Side-chain choices in a nanobody against Thermus thermophilus SdrP

A surface that mixes acidic and hydrophobic groups poses a chemical problem: a binder has to cover the nonpolar parts without leaving carboxylates stripped of water and short of partners. The site here, on the HTH crp-type domain of the transcriptional regulator SdrP from Thermus thermophilus, sets glutamates among leucines and alanines on helices beside a short loop.

The target sequence was: QRLKNRMAAALLELSETPLAHEEEGKVVLKATHDELAAAVGSVRETVTKVIGELAREGYIRSGYGKIQLLDLK

The starting nanobody was: EVQLLESGGGEVQPGGSLRLSCAASGFTLDRHAMSWYRQAPGKQREWVSVIAPSGFTFYAESVKGRFTISRDNAKNTLYLQMSSLRAEDTAVYYCAKERSGSRGSKAYWGQGTLVTVKP

Here is the predicted structure of the unmutated complex.
Amino acid sequence: QRLKNRMAAALLELSETPLAHEEEGKVVLKATHDELAAAVGSVRETVTKVIGELAREGYIRSGYGKIQLLDLK
Amino acid sequence: EVQLLESGGGEVQPGGSLRLSCAASGFTLDRHAMSWYRQAPGKQREWVSVIAPSGFTFYAESVKGRFTISRDNAKNTLYLQMSSLRAEDTAVYYCAKERSGSRGSKAYWGQGTLVTVKP
Repeated sequence: QRLKNRMAAALLELSETPLAHEEEGKVVLKATHDELAAAVGSVRETVTKVIGELAREGYIRSGYGKIQLLDLK
Repeated sequence: EVQLLESGGGEVQPGGSLRLSCAASGFTLDRHAMSWYRQAPGKQREWVSVIAPSGFTFYAESVKGRFTISRDNAKNTLYLQMSSLRAEDTAVYYCAKERSGSRGSKAYWGQGTLVTVKP
């Protein structure tokens, strides 16, 4: 839970940086799971699991090297 | 008034190191995403690195492993430690305060500091 919350916060913060751009009105972050792991102080495998959880819950859509933000509350 | 003053540029041999500084005034540096950009002669300005308010750092692929962005919040100063410098790193380097909020207002820029990596 704490890692998932840190990941969600990190993604929102990154949306205000040059890593973000718009595609079809949606914010897309150009970041890999390895980069996100370094950012939140975790390992790639755990980050991949957390990203998968956020995607299944409808907050994001994950692609290779890209994360689309869907439901930023 | 927001001001960004870069320094630390100069001439260096290939493989050498430099540390760039950006003294910020008119705002609290660690409340904003802060970036380094660079512009080589005849090229478009390109993003190099960013440090987020939380302290997360990110780098352009061309500089990963060679450059380190950091900040000293007590001095309100942003840094770029450059190592293993190459000729293609020759450029004017700019410090930038990134926008706040959801709309794409422009960033604030310094005047830049020249880095020359000799052949």

Residues are numbered sequentially along each chain, with no antibody numbering scheme. All structures and effects on binding were computational predictions, and none was measured.

In the starting model, the binder's CDR2 placed A52, P53 and S54 around target E13, with F56 and F58 on neighboring nonpolar residues. Binder W47, V50 and E98 met the target loop at P18. Each round made substitutions in the binder and was compared with the reference, meaning the best design up to that point.

Round 1 tried S54R in CDR2, which was predicted to be neutral. Serine had hydrogen-bonded to target E13 through both backbone and side chain. Arginine kept the backbone bond and added packing and a salt bridge, while binder A52 lost its contact with that glutamate. The trade may have been roughly even, and the start remained the reference.

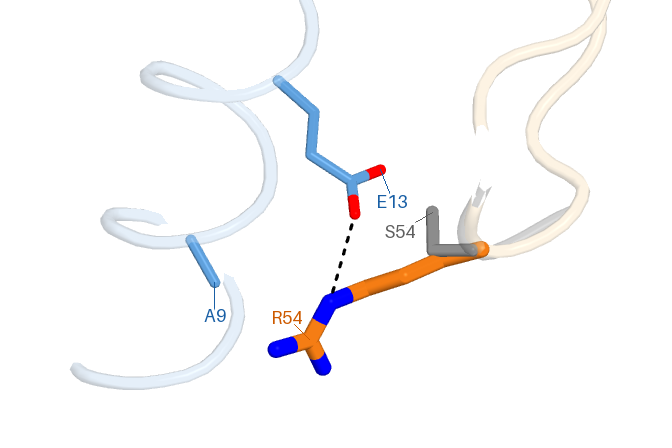
S54R is shown beside target A9 and E13, with the old side chain gray, the new one orange and target residues blue. In every panel, a dashed line is a polar contact in that particular model; the text counts only contacts that most of the models share.

Round 2 paired A33S in CDR1 with F56Y in CDR2, and predicted affinity hardly moved. Position 33 stayed at the fringe of the interface. Tyrosine preserved the ring's contacts with target A10 and A39 and reached V40, although binder W47 lost target L19. An aromatic ring seemed to serve with or without a hydroxyl, and neither substitution was kept.

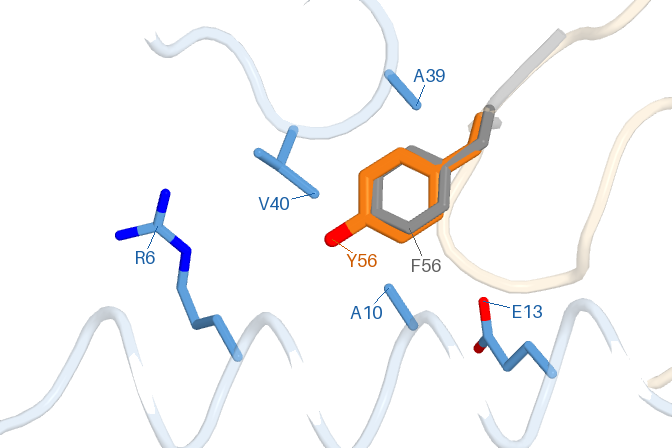
F56Y is shown with target R6, A10, E13, A39 and V40.

Round 3 combined A33L with F58I, and predicted affinity fell sharply. Binder A33 had only grazed target E16 and T17, whereas F58 had rested against target L14, L19 and A39. The variant could not be placed reliably on the target, and this round alone could not divide the blame.

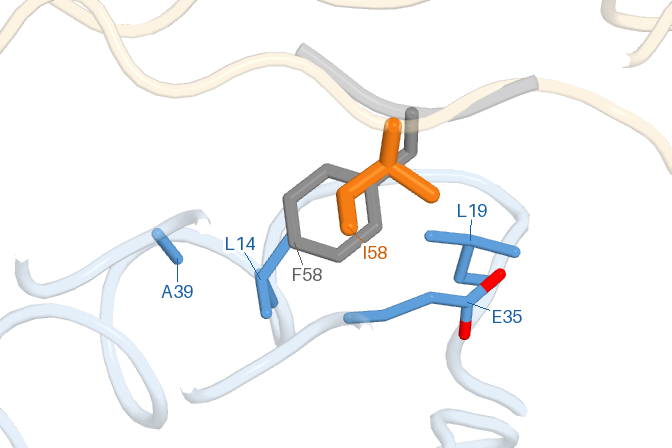
F58I is shown with target L14, L19, E35 and A39.

Round 4 made F58L alone, and the variant was predicted to bind far worse. Again no dependable complex emerged. Leucine is also hydrophobic, so the patch around target L14, L19 and A39 probably needed the reach and broad face of the ring as well as its nonpolar character.

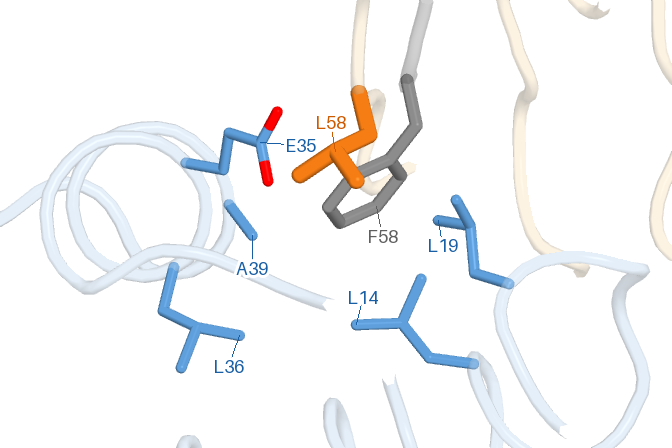
F58L is shown among target L14, L19, E35, L36 and A39.

Round 5 introduced A52K, predicted to be strongly deleterious. Alanine had sat against target E13, and the lysine variant had no credible binding geometry. A positive charge beside a glutamate looks attractive, but a long side chain may not have fitted where a methyl group had been.

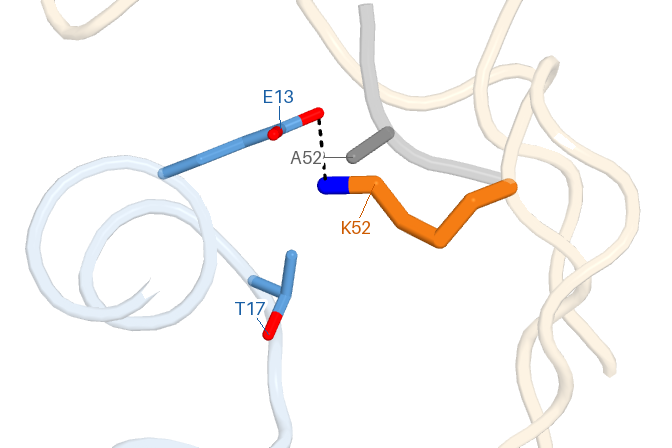
A52K is shown near target E13 and T17.

In round 6, A52Y and F56Y together produced a large decrease in predicted affinity. The old residues had touched target E13, A10 and A39, but the new placement was too uncertain to interpret. Because F56Y had been tolerated in round 2, bulk at position 52 was the likelier cause.

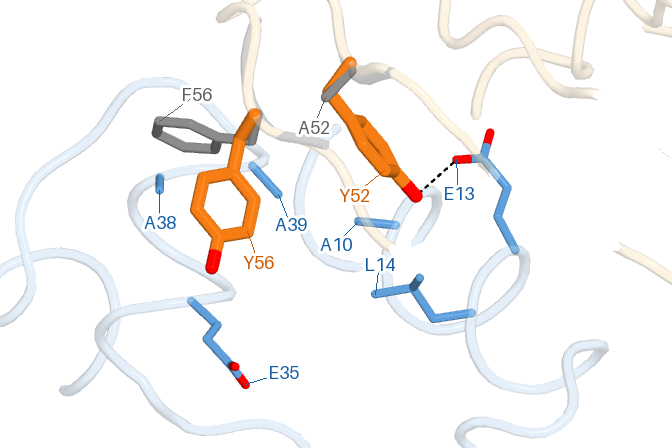
F56Y and A52Y are shown with target A10, E13, L14, E35, A38 and A39, with the old binder overlaid on the new pose.

Round 7 tested P53E in CDR2, and predicted affinity dropped steeply. Proline had lain against target E13, and its replacement left no trustworthy model of the complex. Repulsion between carboxylates was a plausible reason, perhaps compounded by a looser loop. The starting design was still the reference.

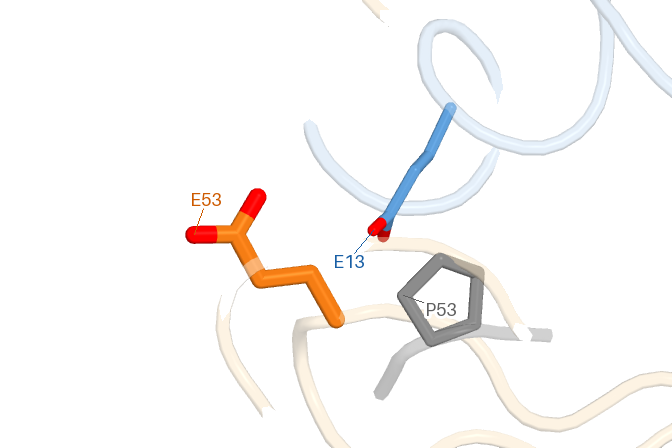
P53E is shown beside target E13.

Round 8 brought together A52T in CDR2 and G101L in CDR3, and the design was predicted to bind far better. Threonine retained the packing against target E13 and added a hydrogen bond, offering the carboxylate a partner with little extra bulk. Where glycine had scarcely reached target E16, L101 made a backbone hydrogen bond to it. Binder S100 also bonded to target E16, while binder F56 and F58 extended to target V40 and L36, respectively. Neither substitution was tested alone, so the credit belonged to the pair, and both entered the new reference.

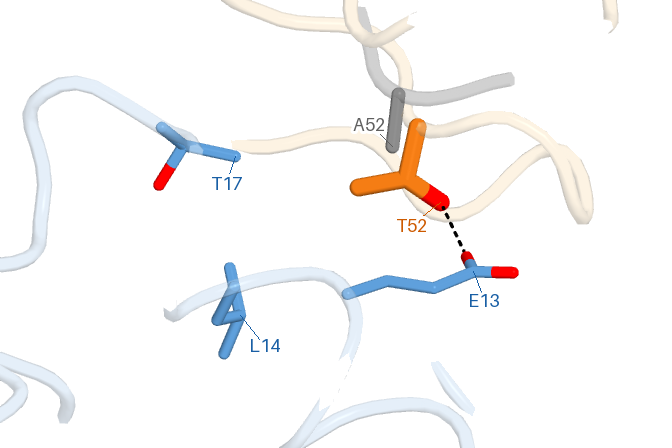
A52T is shown with target E13, L14 and T17.

Round 9 applied F58I to this reference, and predicted affinity decreased. Phenylalanine had spanned target L14, L19, E35, L36 and A39, of which isoleucine retained only L19 and E35. Binder F56 also slipped off target V40. The smaller, branched side chain apparently could not cover the patch, so F58 stayed.

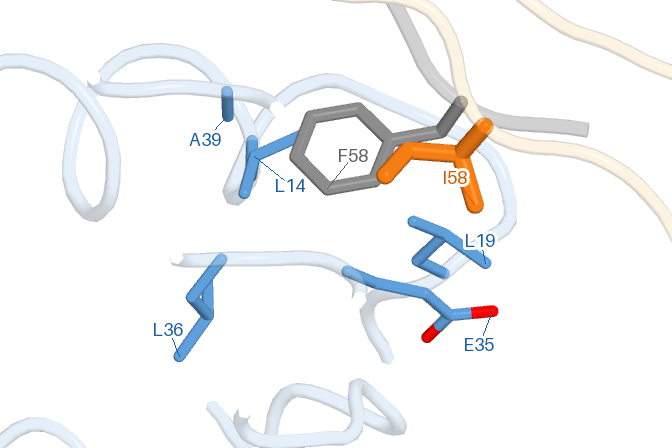
F58I is shown against target L14, L19, E35, L36 and A39.

Round 10 joined P53N with E98I in CDR3, a combination predicted to bind worse. Asparagine largely gave up proline's contact with target E13. Isoleucine kept target P18 and added T17, but binder L101 and S102 lost their backbone hydrogen bonds to target E16. Extra packing may not have repaid those losses, though the effects of the two substitutions could not be separated. Both were dropped.

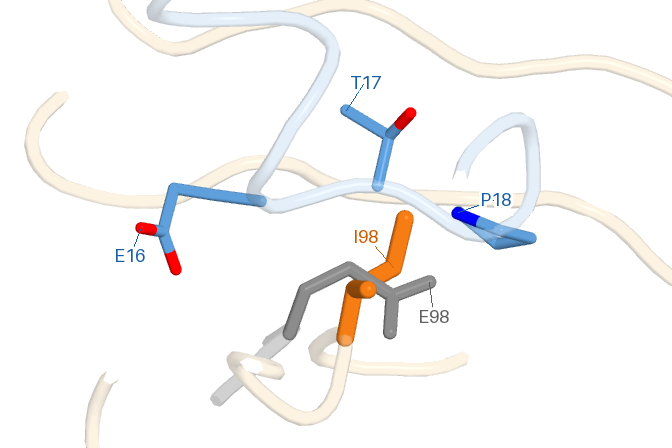
E98I is shown with target E16, T17 and P18.

Round 11 made V50H and T52K in CDR2, which were predicted to be severely deleterious. Valine had touched target T17 and threonine had bonded to target E13, but the variant yielded no reliable arrangement. Crowding seemed likely, given the earlier result for lysine at 52, and the histidine's own effect remained unknown.

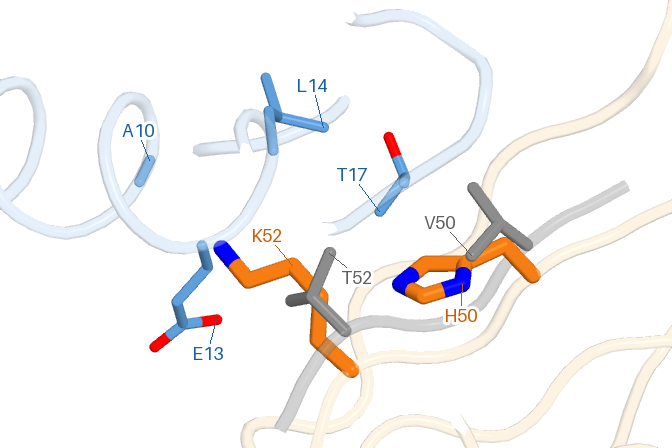
T52K and V50H are shown with target A10, E13, L14 and T17.

Round 12 returned to S54R, with essentially no change in predicted affinity. Arginine exchanged serine's side-chain hydrogen bond for a salt bridge to target E13 and leaned on target A9. Meanwhile binder S102 lost a hydrogen bond to target E16, possibly offsetting the gain. The reference stood.

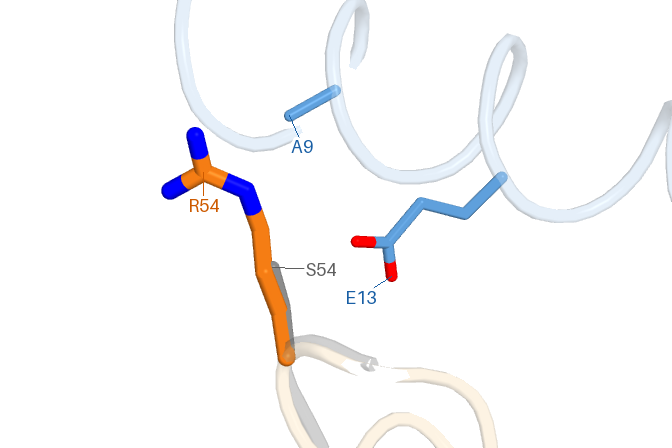
S54R is shown next to target A9 and E13.

Round 13 tried L101N, which was predicted to be neutral. Asparagine kept the backbone bond to target E16, packed against it and bonded to target S15, but binder S100 and S102 lost their bonds to E16. This suggested that position 101 did not strictly need a hydrophobic side chain, although leucine was retained.

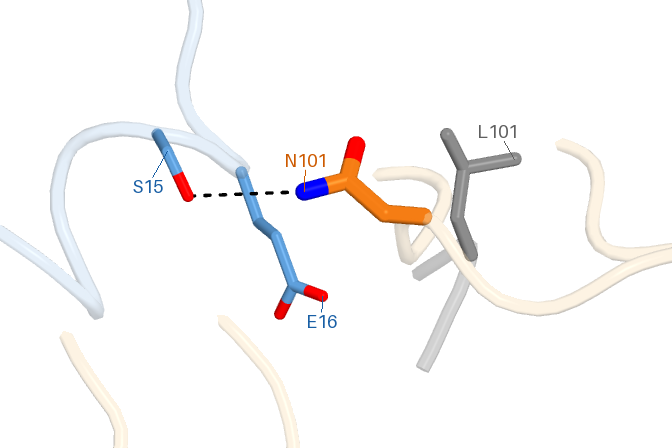
L101N is shown with target S15 and E16.

With P53R in round 14, predicted affinity stayed about level. Arginine still lay against target E13 and formed a salt bridge to target E16, while binder L101 lost its backbone bond and binder F58 lost target E35 and L36. Proline was thus replaceable here, which pointed toward charge as the trouble with P53E. The substitution was not carried forward.

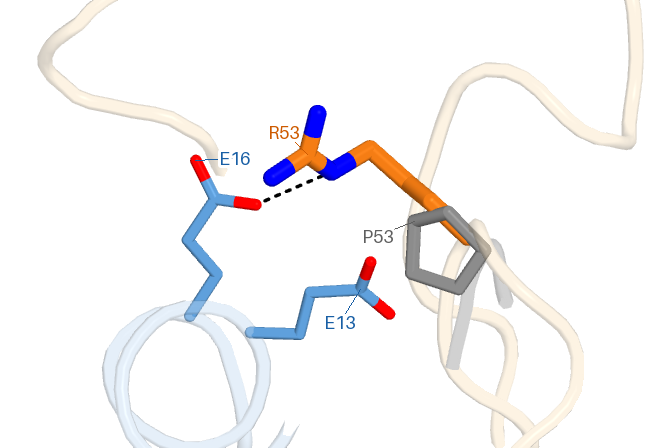
P53R is shown with target E13 and E16.

Round 15 made E98D, and predicted affinity rose. Aspartate touched target P18 just as glutamate had, and the differences appeared around it. Binder R99 gained a hydrogen bond to the backbone of target T17, binder A33 settled against that threonine, and binder F56 reached target E13. Shortening the side chain by a methylene while keeping its charge may have let the surfaces sit closer. This design became the reference.

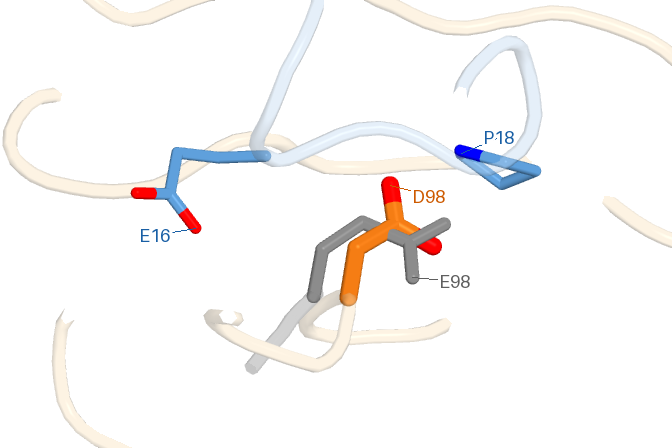
E98D is shown near target E16 and P18.

Round 16 tested R99G in CDR3, and the variant was predicted to bind much worse. Arginine had hydrogen-bonded to the target backbone at T17 and A20, whereas glycine only brushed the loop. Binder S100 took over those bonds but let go of target E16, and binder A33 and D98 lost their packing. Removing the side chain and freeing the backbone probably disturbed the wider CDR3 arrangement, and R99 was kept.

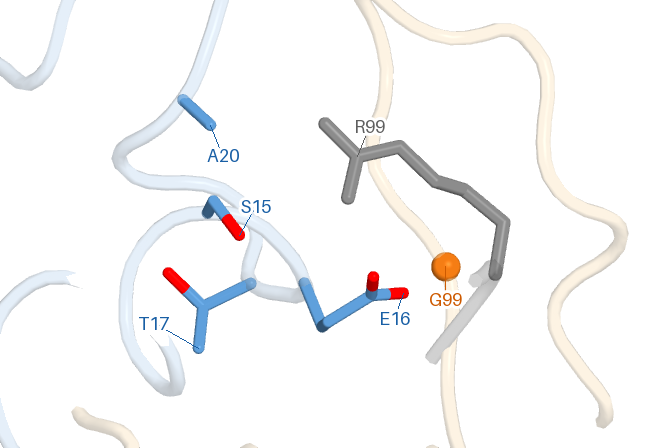
R99G is shown with target S15, E16, T17 and A20.

Round 17 combined D98Q and S102R, both in CDR3, and predicted affinity fell. Glutamine still met target P18, but the contacts gained in round 15 disappeared. R102 kept the backbone bond to target E16 and reached target L12, yet it lost serine's side-chain bond and approached the like charge of target K73. Either the restored length at 98 or repulsion at 102 could have contributed, and neither substitution was adopted.

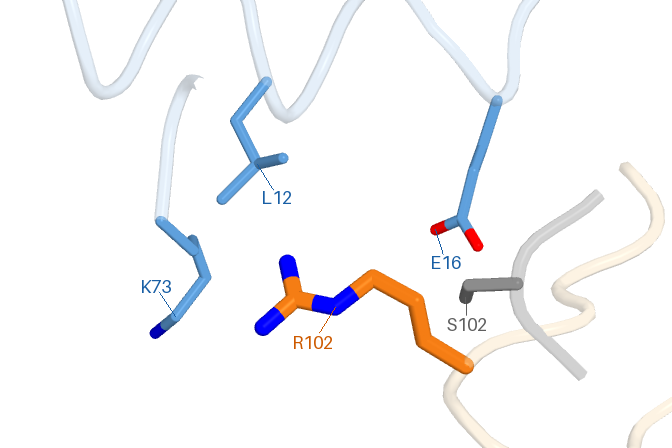
S102R is shown with target L12, E16 and K73.

Round 18 placed S54R in the reference carrying D98, where it was predicted to be beneficial. Arginine kept the backbone bond to target E13 and, in place of serine's side-chain bond, packed against target A9 and E13. Binder F56 also gained target A9. No salt bridge appeared, so better coverage of the helix was a likelier explanation than charge pairing, although the contacts did not fully explain the difference from the earlier neutral results. R54 joined the reference.

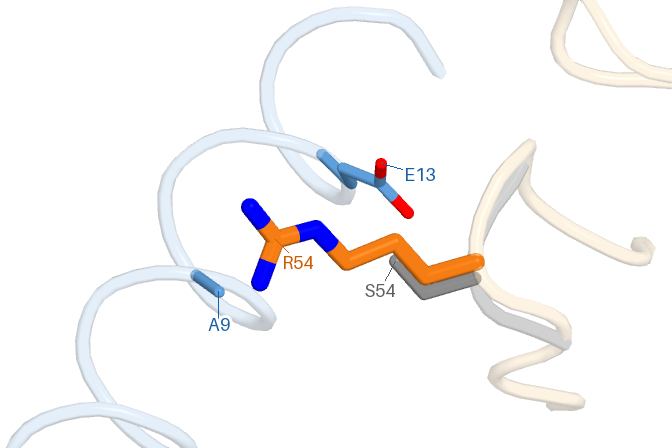
S54R is shown alongside target A9 and E13.

Round 19 added P53R and Y59H in CDR2, and predicted affinity decreased greatly. Proline's packing gave way to a salt bridge with target E13, and binder R54 formed one too. However, R54 left target A9, and binder F56 lost target R6 and A9. Position 59 remained only marginally in touch with target E35. Adjacent arginines drawn to the same carboxylate may have pulled the loop off the helix, but an effect of Y59H could not be excluded. Both were discarded.

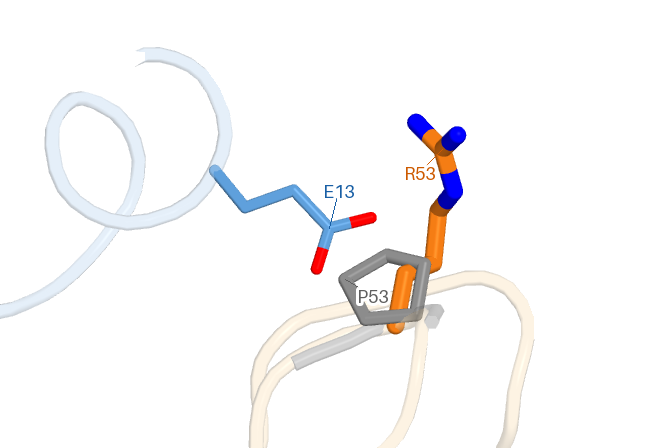
P53R is shown beside target E13.

The best design overall was that of round 18, carrying A52T, S54R, E98D and G101L. It was predicted to bind far better than the start, and its interface was modelled with confidence.

Its sequence was: EVQLLESGGGEVQPGGSLRLSCAASGFTLDRHAMSWYRQAPGKQREWVSVITPRGFTFYAESVKGRFTISRDNAKNTLYLQMSSLRAEDTAVYYCAKDRSLSRGSKAYWGQGTLVTVKP

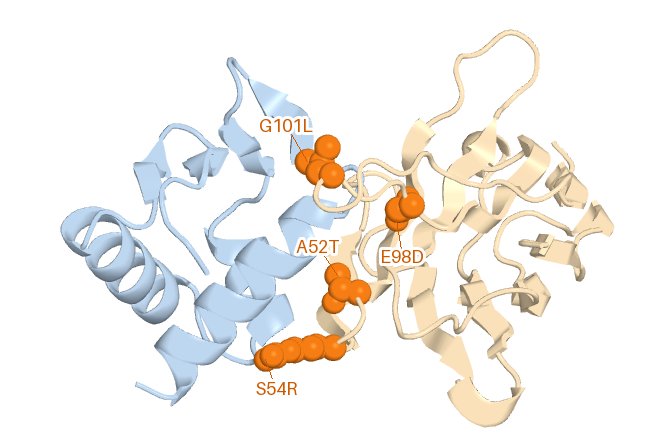
The whole final complex is shown with the target pale blue, the binder pale orange and the side chains that differ from the start as orange spheres.

Taken together, the predictions favored aromatic cover for the target's nonpolar patch. Binder position 58 did best as phenylalanine over target L14, L19, L36 and A39, and position 56 appeared to accept phenylalanine or tyrosine. Around target E13, they favored a small hydrogen-bonding residue such as threonine at binder position 52, proline at 53 and, once D98 was present, arginine at 54 lying against target A9.

In the binder's CDR3, the predictions favored the short aspartate at 98, arginine at 99 to bond with the target backbone, and a stretch from 100 to 102 that supplied serine hydroxyls and backbone hydrogen bonds to target E16. Position 101 was more permissive, though its leucine ended up against target E22 and V27. The predictions argued against leucine or isoleucine at 58, bulk at 52, glutamate at 53 and glycine at 99, and less certainly against arginine at 102 or at both 53 and 54. Although the site was acidic, a new salt bridge was never enough to raise predicted affinity, and the gains came with closer packing and well-placed hydrogen bonds.